Side chains at the interface between a minibinder and ribonuclease HI

The binder covers a helical patch of ribonuclease HI from Oxalobacteraceae, where small alanines lie among methionine and leucine side chains, bordered by charged and polar groups. The binder is an 89-residue miniprotein that lays two helices against this surface. All structures and binding effects described here are inferred by computation, not observed in experiments.

Target sequence: MVSEAAARKARLRRERHAARKRDEGGPHAWRGWFDGSAHPNPGRLGIGALLLGPNGERIEISEPAGDGDSSDAEYAALTALLRAAVKVKPAQLLLCGDSQVVINDVLGTAIVKGLAMERARVLALMEQLPQVSLRWVPRHRNGEADRLSQMAITAGLRRSD

Starting binder sequence: GILADIRRRVRNLEVAVERVDNVNVTPANIHRVEDDVLEFIGGAERLHREVRALRLRGRARRQQRRFLRRLERALRILRRRLREVRRQM

Each step edits the current lead, the best binder so far, which at first is the starting design.

Step 1. Following Phe40Tyr, the complex shows greatly impaired predicted binding. Phe40, on the binder's second helix, rests against target Ala120 and Ala124. Tyrosine adds only a hydroxyl, yet the variant cannot be placed reliably on the target. This nonpolar spot may offer the hydroxyl neither room nor a hydrogen-bond partner. Phe40 stays.

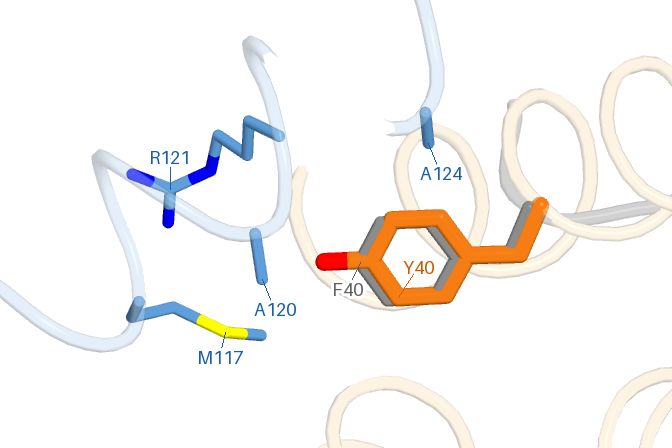
Phe40Tyr laid onto the earlier pose, with the old side chain gray, the new one orange, and target Met117, Ala120, Arg121 and Ala124 blue. Only one of the repeated predictions is pictured each time, with dashes for its possible hydrogen bonds; the description keeps to bonds found in a majority of the models.

Step 2. The computed effect of Arg9Tyr on binding is strongly detrimental. Arg9, on the binder's first helix, lies against target Glu127 and forms a salt bridge with it. Neutral tyrosine cannot replace that charge pairing, which may be why no dependable binding arrangement emerges. Arg9 stays.

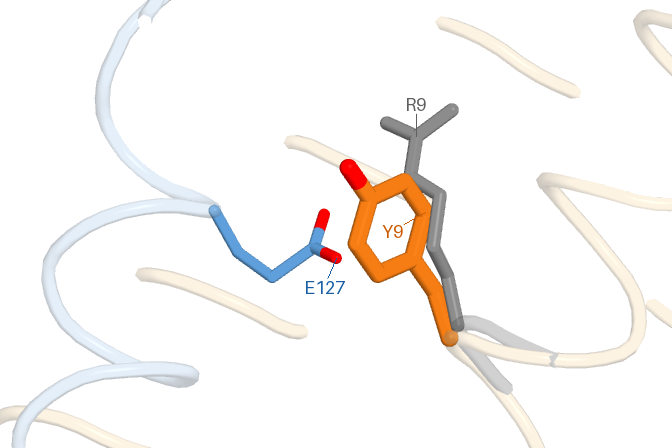
Arg9Tyr laid onto the earlier pose, beside target Glu127.

Step 3. With Asp36Trp/Gly43Gln/Leu47Lys, binding is expected to decrease relative to the current lead. Binder Trp36 touches target Met117 and Arg121 but gives up aspartate's salt bridge to the latter. Binder Gln43 hydrogen-bonds to the backbone of target Ala120, and Lys47 pairs with target Glu127, where the old residues made only slight contact. However, the binder shifts, and its Arg9 stops packing against that glutamate. No single edit can be blamed, and none is kept.

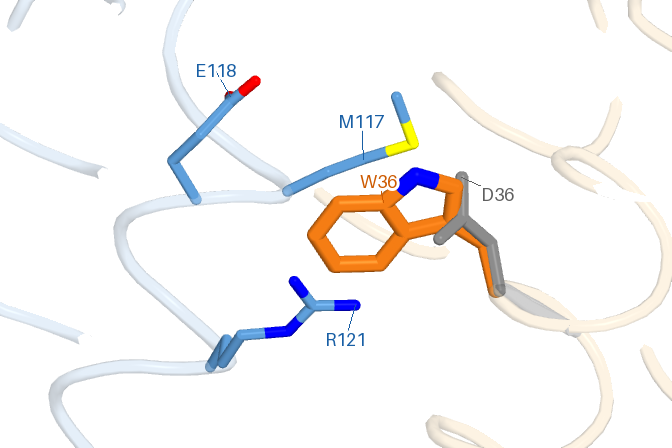
Asp36Trp near target Met117, Glu118 and Arg121, with the old binder laid onto the new pose.

Step 4. Introduced into the binder, Arg46Ala gives a much improved predicted affinity. The arginine, on the second helix, lies against target Glu127, Gln128 and Pro130, whereas alanine only grazes the first two. Lost contacts do not explain a gain, but perhaps the long side chain crowds this edge or is costly to hold still. This variant becomes the current lead.

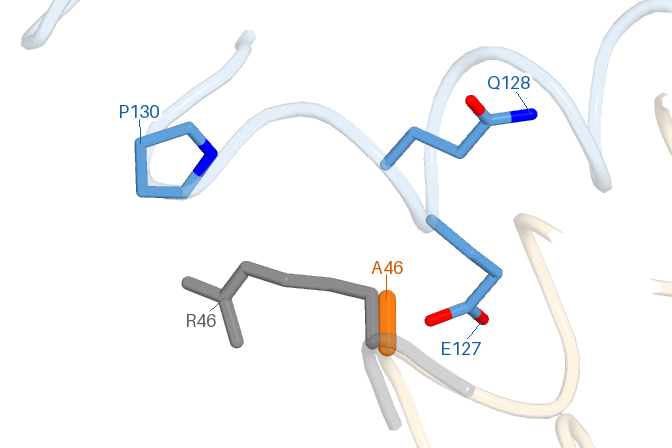
Arg46Ala beside target Glu127, Gln128 and Pro130.

Step 5. Following Asn12Val, the modelled complex shows improved binding. On the first helix, asparagine touches target Leu123, while valine also reaches target Arg119 and Ala120, plausibly because it suits their nonpolar carbons. Binder Arg8 also gains a hydrogen bond to the backbone of target Val106 and contact with target Gly108. Val12 joins Ala46 in the current lead.

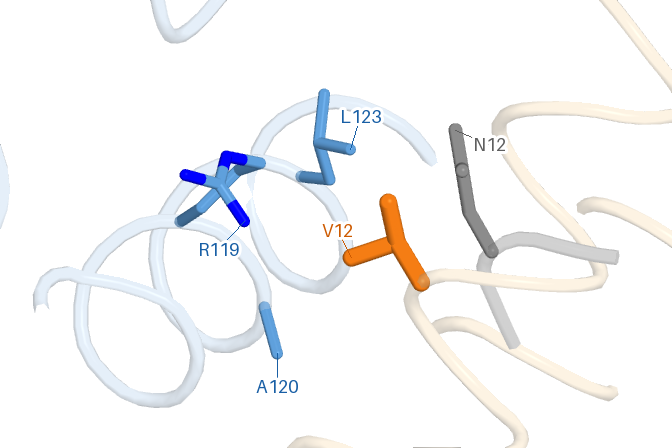
Asn12Val beside target Arg119, Ala120 and Leu123.

Step 6. The predicted effect of Arg32Gln is severely detrimental. Binder Arg32 sits near target Arg121, so glutamine removes a meeting of like charges. Yet the binder adopts a different pose, with Gln32 hydrogen-bonded to target Ser99 and the backbone of target Gln100 and Val101. The loss may reflect this rearrangement more than local chemistry. Arg32 stays.

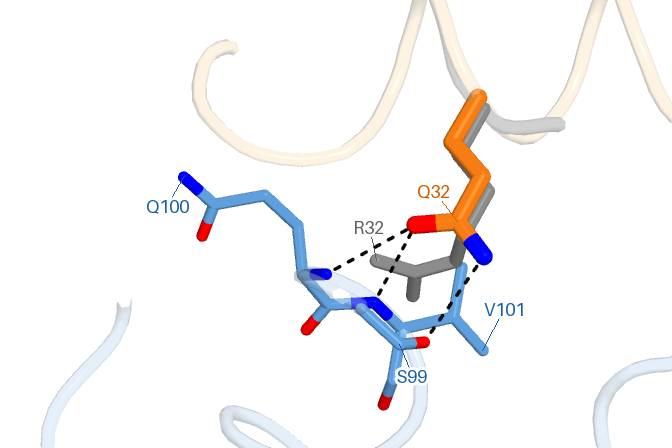
Arg32Gln near target Ser99, Gln100 and Val101, with the old binder laid onto the new pose.

Step 7. Once Glu39Ile is made, binding is expected to stay about level with the current lead. This second-helix position loses its salt bridge to target Arg83 but keeps its contact with target Leu125 and its backbone hydrogen bond to target Gln128. The charge therefore seems dispensable here. The current lead is unchanged.

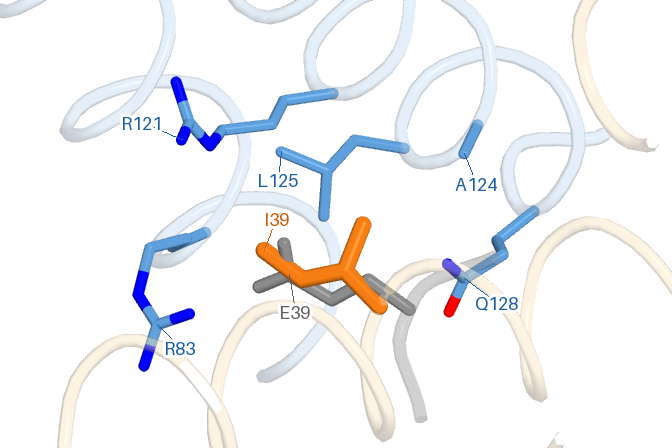
Glu39Ile among target Arg83, Arg121, Ala124, Leu125 and Gln128.

Step 8. Introduced into the first helix, Arg19Leu leaves the computed affinity badly compromised. Arginine touches target Met117, and leucine touches both it and target Ala116, so the local contacts do not explain the drop. Elsewhere, binder Arg8 parts from target Gly108 and binder Val12 from target Arg119, hinting that the helix sits differently. The current lead stands.

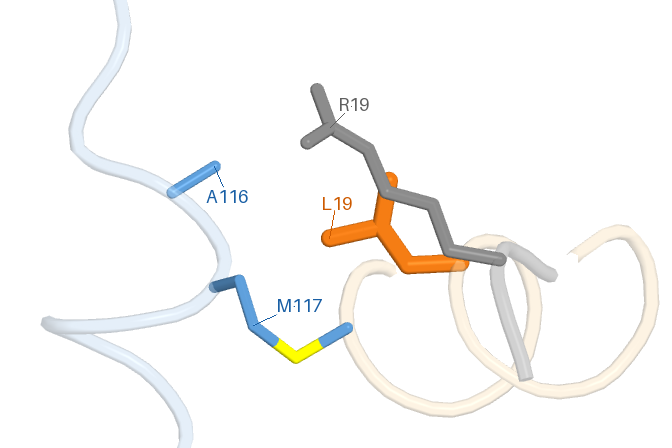
Arg19Leu beside target Ala116 and Met117.

Step 9. Following Arg32Gln/Asp36Glu/Leu47Asn, the complex shows impaired predicted binding. The pose changes, with binder Gln32 again beside target Ser99 to Val101. Binder position 36 trades its salt bridge with target Arg121 for a hydrogen bond to target Ser70, and position 47 loses contact with target Glu127. Step 6 suggests that Arg32Gln could account for the move. All three edits are dropped.

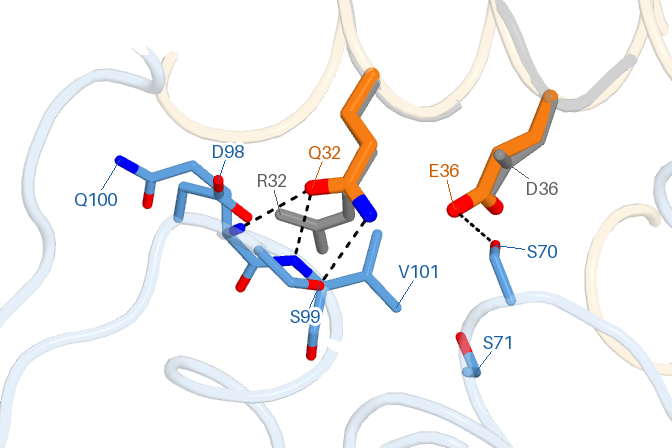
Arg32Gln/Asp36Glu near target Ser70, Ser71 and Asp98 to Val101, with the old binder laid onto the new pose.

Step 10. The modelled effect of Arg8Trp on binding is highly unfavorable. Binder Arg8 reaches target Val106 and Gly108, but tryptophan settles against target Ala124 and Leu125 in a shifted pose. The large ring may compete for surface that the second helix otherwise covers. Arg8 stays.

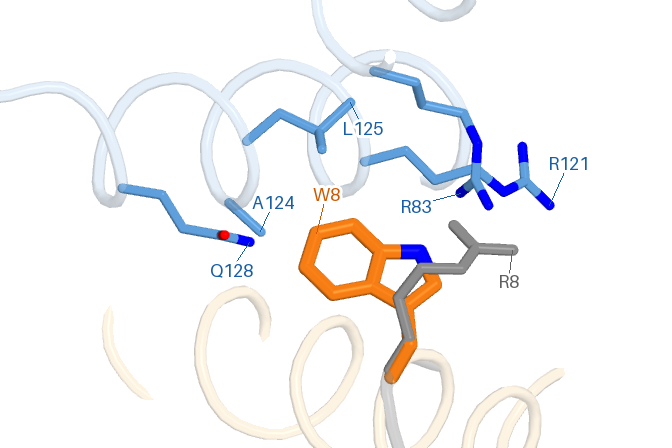
Arg8Trp near target Arg121, Ala124, Leu125 and Gln128, with the old binder laid onto the new pose.

Step 11. With Phe40Ala, binding is expected to fall far below that of the current lead. The binder's phenyl ring sits among target Met117, Ala120, Arg121 and Ala124, and without it no reliable pose is found. The target's small alanines probably leave a hollow that a methyl group cannot fill. Together with step 1, this suggests that both bulk and a nonpolar tip matter. Phe40 stays.

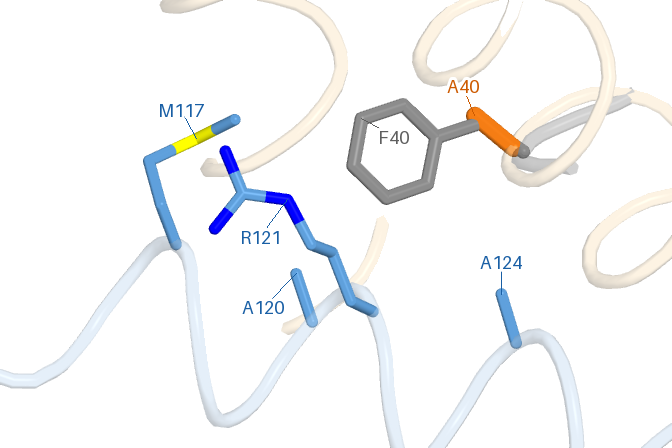
Phe40Ala laid onto the earlier pose, among target Met117, Ala120, Arg121 and Ala124.

Step 12. Introduced together, Val12Ala/Glu39Ala/Gly43Ala give a sharply reduced predicted affinity. Binder position 12 loses its hold on target Arg119, Ala120 and Leu123, and position 39 its salt bridge to target Arg83, while binder Ala43 gains packing against target Ala124 and Glu127. Either thinner packing at 12 and 39 or crowding at 43 could contribute, but the edits cannot be separated. None is kept.

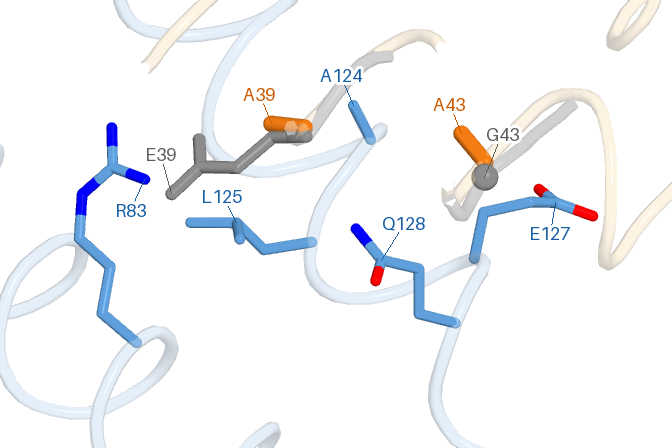
Glu39Ala/Gly43Ala near target Arg83, Ala124, Leu125, Glu127 and Gln128, with the old binder laid onto the new pose.

Step 13. Following Val12Asn/Arg19Leu/Glu39Ile, the computed complex shows improved binding. Binder Asn12 touches only target Leu123, while Leu19 adds target Ala116 to its contact with Met117. Binder Ile39 gives up the salt bridge but now spreads over target Arg121, Ala124 and Leu125. Binder Arg9 regains packing against target Glu127 as binder Arg8 loses its contacts. Steps 5, 7 and 8 favor none of these edits alone, so they appear to depend on one another, perhaps through how the helices settle. All three enter the current lead.

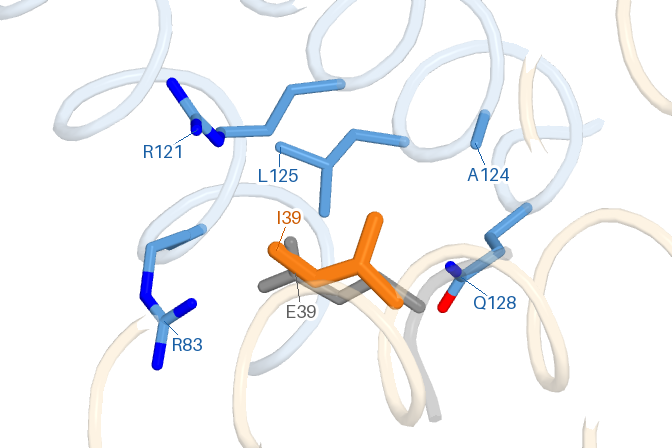
Glu39Ile with target Arg83, Arg121, Ala124, Leu125 and Gln128.

Step 14. The predicted effect of Gly42Ala is essentially neutral. Glycine only brushes target Gln128, and the added methyl rests against it, but binder Ala46 loses its own contact with that glutamine. The exchange may simply cancel out. Gly42 stays.

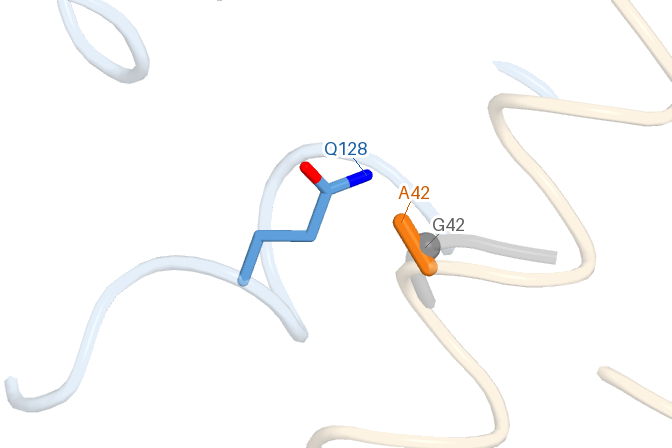
Gly42Ala beside target Gln128.

Step 15. Once Asp36Ser/Ile39His/Phe40Tyr is made, binding is expected to decrease steeply. Serine removes the charge that pairs with target Arg121, while histidine and tyrosine bring polar groups to positions that pack around target Ala124. The variant has no trustworthy placement. Phe40Tyr may be enough to cause this, given step 1, and the share of the others is unknown. None is kept.

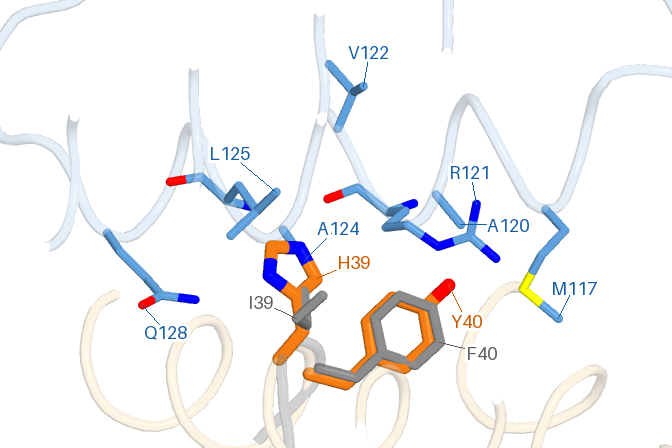
Ile39His/Phe40Tyr laid onto the earlier pose, near target Met117, Ala120, Arg121, Ala124, Leu125 and Gln128.

Step 16. Introduced into the first helix, Ala16Arg gives a weaker modelled affinity. Alanine scarcely reaches target Ala120, whereas arginine lies across target Ala120, Leu123 and Ala124. Meanwhile binder Arg9, Asn12 and Leu19 lose packing against target Glu127, Leu123 and Ala116, respectively, as though the long side chain props the helix away. Ala16 stays.

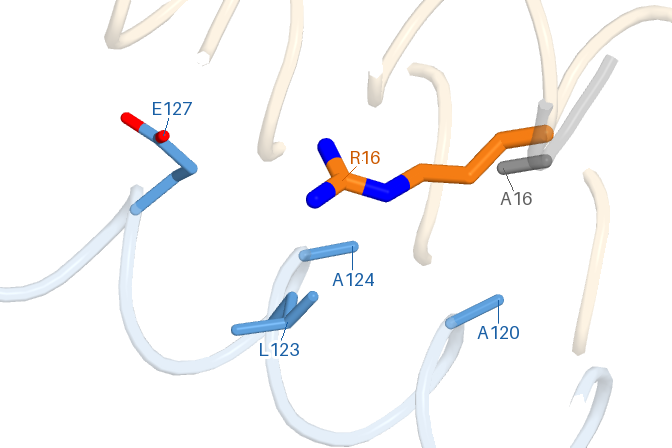
Ala16Arg beside target Ala120, Leu123, Ala124 and Glu127.

The best design overall is the one from step 13, which is predicted to bind far better than the start. With position 12 back at asparagine, its net edits are Arg19Leu/Glu39Ile/Arg46Ala.

Final binder sequence: GILADIRRRVRNLEVAVELVDNVNVTPANIHRVEDDVLIFIGGAEALHREVRALRLRGRARRQQRRFLRRLERALRILRRRLREVRRQM

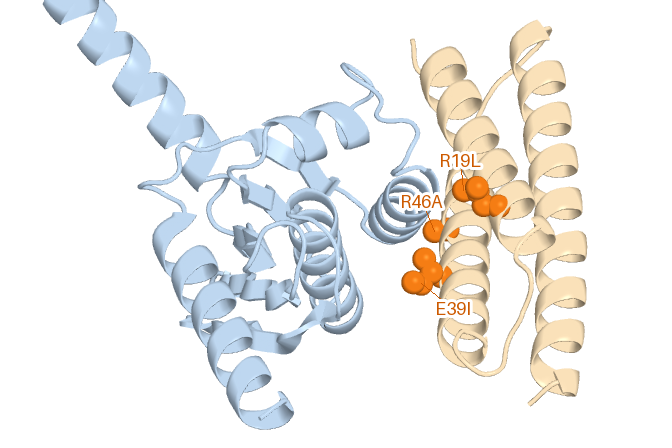
The final complex, with the target pale blue, the binder pale orange and the side chains that differ from the start as orange spheres.

Against this target, the predictions favor a nonpolar center flanked by complementary charges. The clearest preferences are phenylalanine at binder position 40, over target Ala120 and Ala124, arginine at 9, paired with target Glu127, and a small alanine in place of arginine at 46. Aspartate at binder position 36 pairs with target Arg121, though its contribution is never isolated. Binder Leu19 and Ile39 extend the nonpolar contact toward target Met117 and Leu125, but are favored only as a set with binder Asn12.

The predictions disfavor shrinking the binder's Phe40 or adding a hydroxyl to it, and placing a long side chain such as arginine at binder position 16. They also disfavor edits such as Arg8Trp and Arg32Gln, whose new contacts come with a displaced binder.